Designing a minibinder against nucleoside diphosphate kinase

The starting design is an 82-residue, three-helix minibinder that lays its third helix across nucleoside diphosphate kinase, with the other two helices touching the edges of the site. Every structure here is a prediction, and effects on binding are computed from those models rather than measured.

Target sequence: MILEDSSGQRNTSKAELRSKSKMTEQTLFVVKPDGVQRKIVGEIISRFEKRGFNIVKLKMFTFTRSMAEEFYSAHKSKPFFEELVSFITSGRVVAVVIEGNNAIATTRLMIGSTKSFEAAPGTIRGDFGLGISDNIIHASDSKESFDKEVVVLFK

Starting design: QEESLEEEAEEILEEMAKLLRSDAKSEEAKEKAEELAERAEEAAEKLEEELEEMEDEEEEEEEEEYIELLSIFSFYIRKLRQ

Backbone model:
């Protein structure tokens, strides 16, 4: 194609442009009270830094009841709502906003399967899960969830 | 009087959290904690059975709730037995 070289080959390749467009994606994770009790906060943060993510925000705190109800608002109609709120307010948590390429999907892969017995070695849940269901960490599952959760956690 | 598994699990979680807040250390409290841990394990086994029966694509949100609940159970059972 006569004009194809200019339109099909640019100074920045198409793969590079896609990589650049995703470098600013943010996500968050929360080390829950059981994860903090396990004394693995530093290890978890280290994994994300070594993976190349930027730490944008980092906070250790205890949820107020109001914050927890807002954080779990999608669960208000579920039978376990009060128990979830009671648990997340039961001790200190660590909330972290990170930034990097494909941050949402990559973070969920690094955390591992929510069923800890299925989580692969090398993932957080696979390495630190103590049985069939030791969950220890939350991560945003979508951009929509991140947008809602970051406001609740870092107002 | 039919109690759902979810209602039974809620009651057991509340009892575990309450006992742990009391920080009682008598032999009576230790026996109570172990009895409650056993009840919690039985309830957790039933929740695990339901989780195994769920279709991943159709029940994903319910799966996440059960997994979260089981994680809380595991944590509290370990605390009761410390």
């Amino acid at each position: 194609m006569i004009l194809e070289d200019s339109s099909g080959q640019r100074n920045t390749s198409k793969a590079e442009l896609r990589s650049k467009s995703k470098m600013t994606e943010q996500t968050l994770f929360v080390v829950k009270p059981d994860g903090v009790q396990r004394k693995i906060v530093g290890e978890i943060i280290s994994r994300f830094e070594k993976r190349g993510f930027n730490i944008v925000k980092l906070k250790m705190f205890t949820f107020t009841r109001s914050m927890a109800e807002e954080f779990y608002s999608a669960h208000k109609s579920k039978p376990f709502f009060e128990e979830l709120v009671s648990f997340i307010t039961s001790g200190r948590v660590v909330a972290v906003v990170i930034e990097g390429n494909n941050a949402i999907a990559t973070t969920r892969l690094m955390i591992g399967s929510t069923k800890s017995f299925e989580a692969a070695p090398g993932t957080i849940r696979g390495d630190f899960g103590l049985g069939i269901s030791d969950n220890i960490i939350h991560a945003s599952d979508s951009k929509e969830s991140f947008d809602k959760e970051v406001v609740v956690l870092f107002k | 009087q039919e109690e759902s598994l979810e209602e039974e699990a809620e009651e057991i979680l509340e009892e575990m959290a309450k006992l742990l807040r009391s920080d009682a250390k008598s032999e009576e409290a230790k026996e109570k904690a172990e009895e409650l841990a056993e009840r919690a394990e039985e309830a957790a086994e039933k929740l695990e059975e339901e989780l195994e029966e769920m279709e991943d694509e159709e029940e994903e949100e319910e799966e996440e709730e059960y997994i979260e609940l089981l994680s809380i159970f595991s944590f509290y059972i370990r605390k009761l037995r410390q």

On the binder's third helix, Leu69, Ile72, Phe75 and Tyr76 cover a hydrophobic patch formed by the target's Phe80, Leu84 and Phe87. Binder Ser71 hydrogen-bonds to target Asp34 and Asn135, while binder Glu65, Glu68 and Arg78 form salt bridges with target Lys78, Lys32 and Asp134, respectively. The first helix lies beside the target's Pro79 and Glu83, and the second reaches its Lys115 and Ile132. Substitutions always refer to the binder, and each trial is built on and compared with the best design so far.

What does E10W + E63G do in the first trial? The pair underperforms the starting design in silico. Binder Glu10 lies against target Pro79 and Phe80, close to the like charge of Glu83, while binder Glu63 only grazes target Lys115. The variant cannot be placed reliably on the target. Tryptophan may be too bulky, or glycine may loosen the third helix.

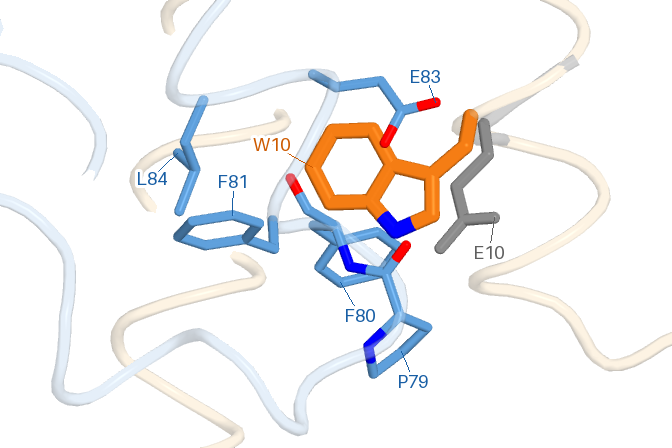
E10W overlaid on the earlier pose near target Pro79, Phe80 and Glu83, with the old side chain gray, the new one orange and target residues blue. In every panel, a dashed line is a polar contact in that particular model; some don't hold up in repeat predictions, and the text doesn't count them.

How does E55V, in a binder loop, compare? It scores about level with the starting design and is not kept. Neither glutamate nor valine makes a lasting contact with the target here, which probably explains the indifference.

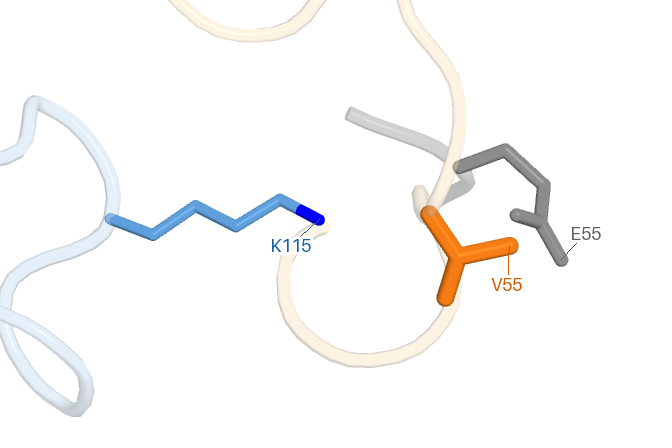
E55V and target Lys115, with the old binder overlaid on the new pose.

What follows from L13G + E63I + S71N? The predicted effect is negative. Binder Leu13 rests against target Glu83, Glu63 is peripheral, and Ser71 hydrogen-bonds to target Asp34 and the Asn135 backbone. Glycine removes a packing side chain and asparagine needs more room than serine, but without a dependable model of the variant, neither can be singled out.

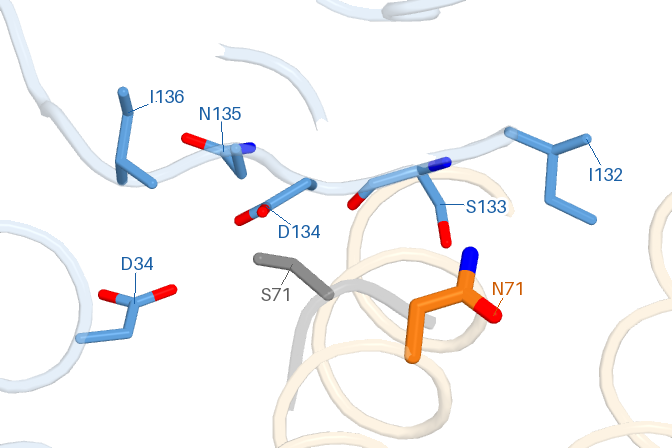
S71N overlaid on the earlier pose near target Asp34, Asp134 and Asn135.

How does E6Q + L69H + L70V fare? The calculation disfavors it. Binder Glu6 and Leu69 both touch target Phe80, and binder Leu70 lies against target Ser133 with a backbone hydrogen bond. The new pose is uncertain. Polar histidine may cover the aromatic ring less well than leucine, and valine is a poorer helix former.

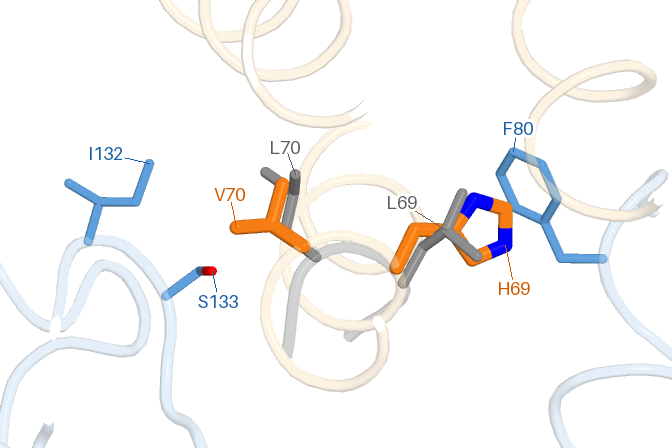
L69H and L70V overlaid on the earlier pose near target Phe80, Ile132 and Ser133.

What happens with E10V + E52K + I72L? The combination is predicted to strengthen binding greatly and becomes the best design so far. Binder Ile72 touched target Leu84 and Phe87, and Leu72 extends that reach to Phe80 and Glu83. Binder Val10 keeps contact with target Pro79 without putting a negative charge beside Glu83. Binder Lys52 settles against target Phe117, which Glu52 only brushed.

The pose also shifts. Binder Glu68 gives up target Lys32, Tyr72 and Leu84 for Phe80, binder Phe75 gains target Ser90, and binder Tyr76 gains target Glu83. Fuller hydrophobic coverage and less repulsion plausibly help, though the three substitutions share the credit.

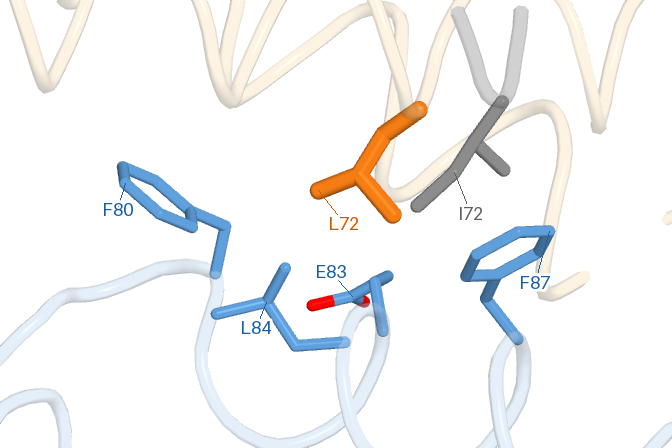
I72L among target Phe80, Glu83, Leu84 and Phe87.

Where does E14Q + E68M + S74T lead? It scores far below the best design so far. Binder Glu14 and Ser74 make only glancing contacts, whereas Glu68 hydrogen-bonds to target His75 and leans on Phe80. Methionine cannot replace that polar bond, and threonine adds a branch near target Ser133. No trustworthy pose emerges, so these remain possibilities.

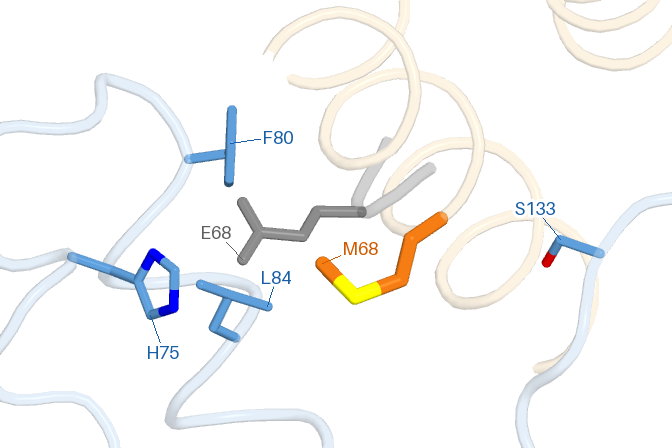
E68M overlaid on the earlier pose near target His75, Phe80 and Leu84.

What is the effect of F75W? It is predicted to weaken binding sharply. Binder Phe75 sits against target Phe87 and Ser90, while tryptophan keeps Phe87 but trades Ser90 for Pro33 and Asp34. The binder moves, bringing its Leu13 and Ala17 onto target Phe80, but its Val10 leaves target Pro79 and its Asp56 loses a salt bridge to target Lys115. The larger ring seems to fit only by displacing the rest of the interface.

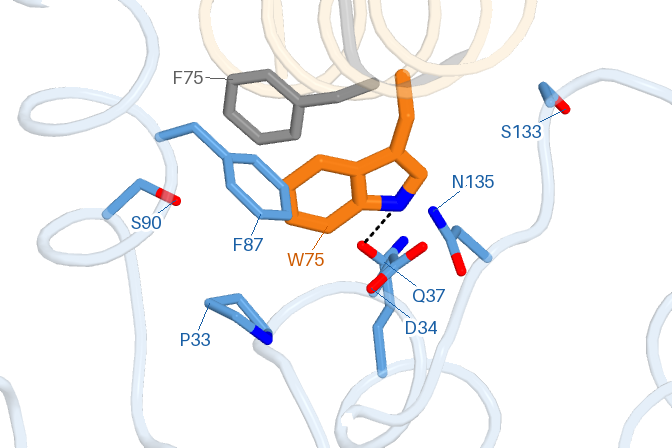
F75W beside target Pro33, Asp34, Phe87 and Ser90.

How does the calculation treat L51N + E55V + Y76F? This variant underperforms the best design so far. Binder Leu51 nestles against target Lys115 and Phe117, which the more polar asparagine hardly reaches. Binder position 55 still has no stable contact, and Phe76 meets target Glu83 as tyrosine did. Elsewhere, binder Ser71 gains target Asn135, and binder Arg78 loses a salt bridge to target Asp34.

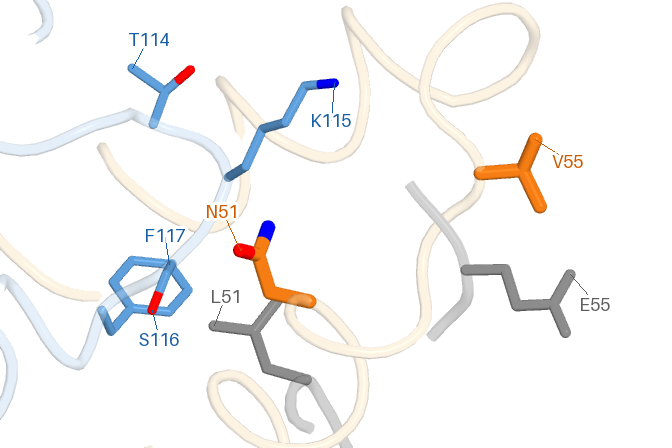
L51N and E55V near target Lys115 and Phe117.

What does Y76F do alone? The predicted effect is neutral, and it is not kept. Either ring lies against target Glu83, so the hydroxyl appears dispensable. Since E55V was also neutral on the starting design, L51N is the likeliest cause of the previous trial's decline.

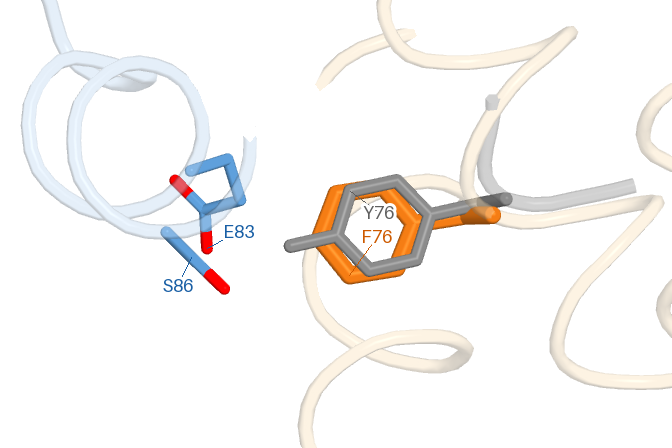
Y76F beside target Glu83 and Ser86.

And E14Q alone? It outperforms the best design so far in silico and is carried forward. Binder Glu14 only skimmed target Pro79 and Glu83, whereas Gln14 hydrogen-bonds to the Pro79 backbone. An amide can donate a hydrogen bond that a carboxylate cannot, and it brings no charge near the acidic target residue. This suggests that E68M, S74T or both caused the loss in the sixth trial.

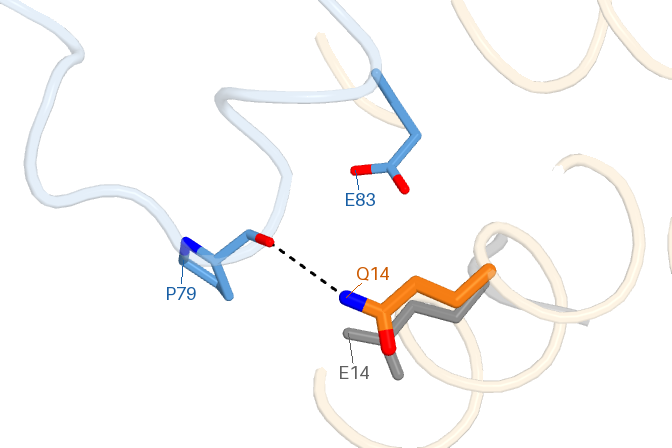
E14Q beside target Pro79 and Glu83.

What comes of E48A + L51N + E55V? The predicted effect is strongly negative. Binder Glu48 lightly touches target Phe117, Leu51 lies against target Lys115 and Phe117, and Glu55 has no regular partner. The variant's placement is unresolved. Losing the leucine fits the earlier decline with L51N, although shortening residue 48 may contribute.

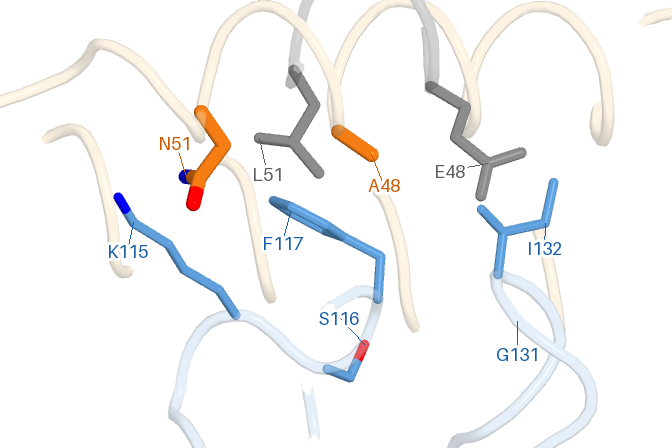
E48A and L51N overlaid on the earlier pose near target Lys115, Phe117 and Ile132.

How does L13M + K52L + L72M turn out? It is heavily disfavored by the calculation. Binder Met13 keeps contact with target Glu83, and binder Leu52 adds target Ile132 to Phe117. Binder Met72, however, touches only target Leu84 and Phe87, as isoleucine once did.

The pose shifts, and binder Val10 and Gln14 leave target Pro79 for Phe80 and Glu83, respectively. Binder Glu68 regains its salt bridge to target Lys32, while binder Asp56 loses its bridge to target Lys115. Leucine's shape may suit position 72 best, but no trial isolates it.

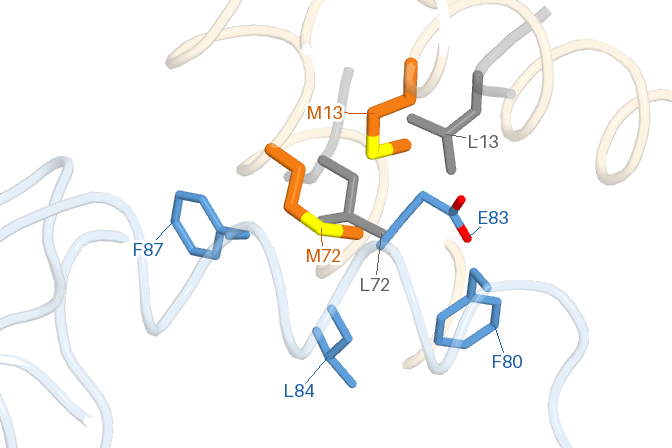
L13M and L72M near target Phe80, Glu83, Leu84 and Phe87.

What about K46L, on the second helix? The calculation sees essentially no difference, and the substitution is dropped. Neither side chain engages the target consistently, so the added hydrophobic surface presumably has nothing there to cover.

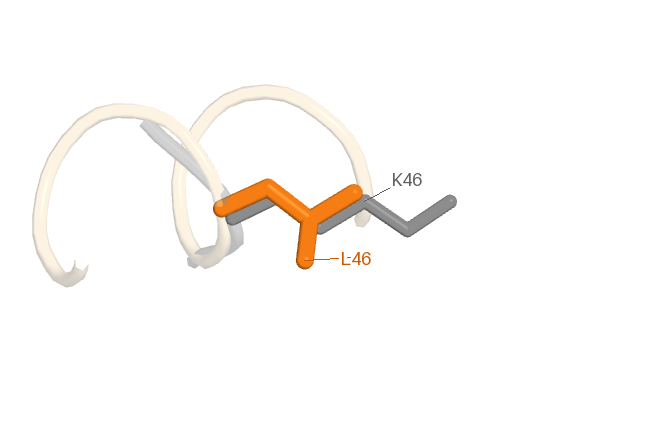
K46L, with no target residue close enough to be drawn.

What does L13H + Y76R bring? The variant falls far below the best design so far in silico. Binder Leu13 and Tyr76 both lie against target Glu83. Arginine might seem a natural partner for that acid, but the prediction yields no credible arrangement. These positions may need to cover the glutamate's nonpolar stem more than to pair with its charge.

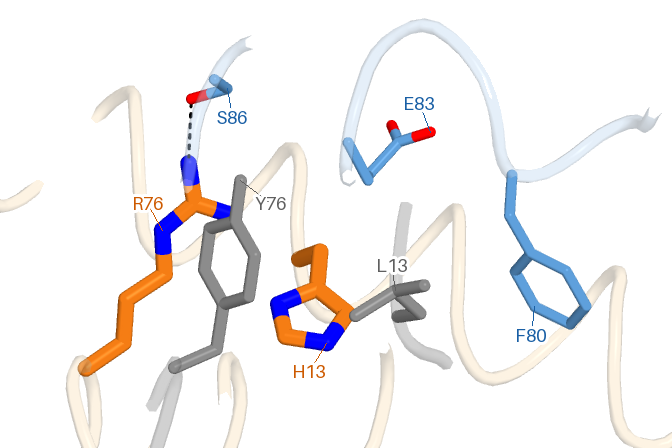
L13H and Y76R overlaid on the earlier pose near target Phe80, Glu83 and Ser86.

How does Q14N + L70F compare? The calculation disfavors it by a wide margin. Binder Gln14 bonds to the backbone of target Pro79, and binder Leu70 fits against target Ile132 and Ser133. Asparagine may be too short to keep the bond, and phenylalanine may crowd the target loop, but the modelled complex is too uncertain to tell.

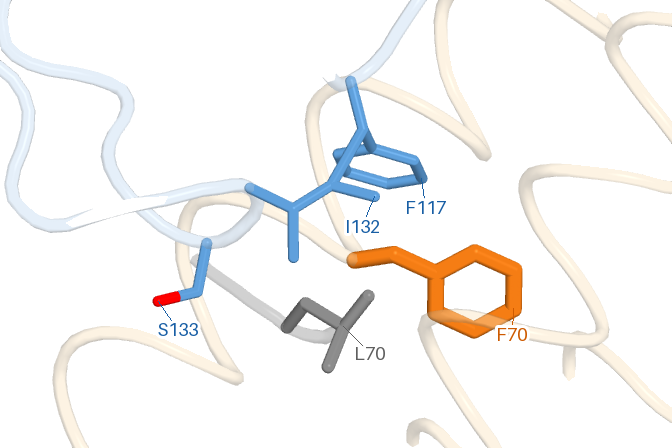
L70F overlaid on the earlier pose near target Phe117, Ile132 and Ser133.

What results from E65D + Y76F? The pair scores above the best design so far, and both substitutions are kept. Binder Glu65 touched target Phe80, and the shorter Asp65 retains that contact while forming a salt bridge with target Lys78. Binder Phe76 stays against target Glu83. The gain comes although binder Glu68 loses its bond to target His75 and binder Arg78 its bridge to target Asp34. The earlier neutrality of Y76F points toward Asp65, but E65D is not tested alone.

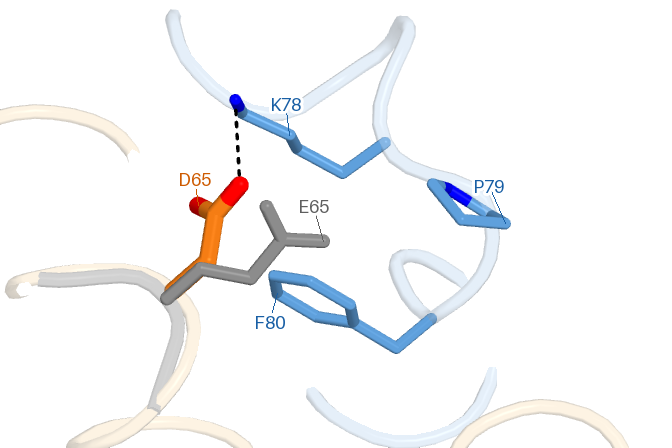
E65D beside target Lys78, Pro79 and Phe80.

What happens with L51N + L69V? Binding is predicted to weaken substantially. Binder Leu51 lies against target Lys115 and Ile132, while Asn51 touches Phe117 instead. Binder Lys52 loses target Phe117, and binder Glu63 loses a salt bridge to target Lys115. Binder Val69 still meets target Phe80, as leucine did. The lost contacts cluster around position 51, again implicating asparagine, though valine may share the blame.

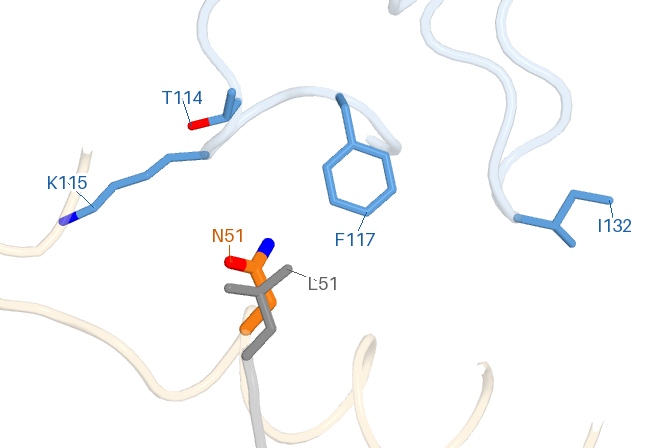
L51N near target Lys115, Phe117 and Ile132.

The best design overall carries E10V + E14Q + E52K + E65D + I72L + Y76F. It scores far above the starting design, and its interface is predicted with confidence.

Final design: QEESLEEEAVEILQEMAKLLRSDAKSEEAKEKAEELAERAEEAAEKLEEELKEMEDEEEEEEEEDYIELLSLFSFFIRKLRQ

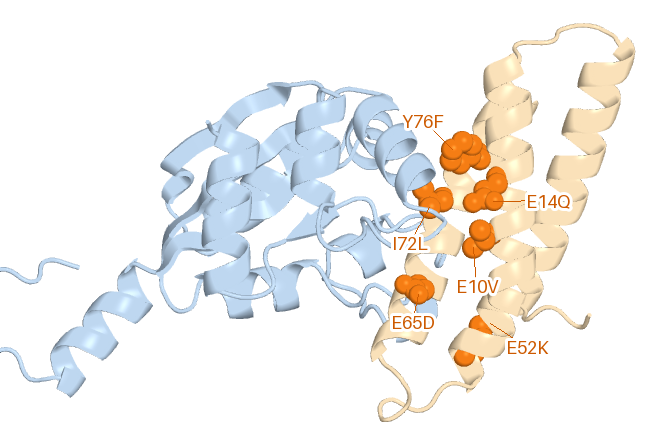
The final complex, with the target pale blue, the binder pale orange and the side chains that differ from the start shown as orange spheres.

For this target, the predictions favor a helix that covers Phe80, Leu84 and Phe87 with closely fitting hydrophobic side chains: leucine at binder positions 69 and 72, phenylalanine at 75, and either phenylalanine or tyrosine at 76. On the first helix they favor uncharged residues near target Pro79 and Glu83, namely binder Val10, Leu13 and the hydrogen-bond donor Gln14. On the other flank, binder Leu51, Lys52 and Leu70 cover the region of target Lys115, Phe117 and Ile132. Complementary charges line the rim, with binder Asp65 meeting target Lys78, binder Glu63 meeting target Lys115, and binder Arg78 meeting target Asp134.

The calculations argue against tryptophan at binder position 75 and glutamate at 14. With less certainty, because the substitutions came in groups, they also discourage asparagine at 51, polar replacements at 13, 69 and 76, and changing the leucines at 70 and 72. The substitutions tried alone at binder positions 46 and 55, which lack lasting target contacts, offer no predicted gain.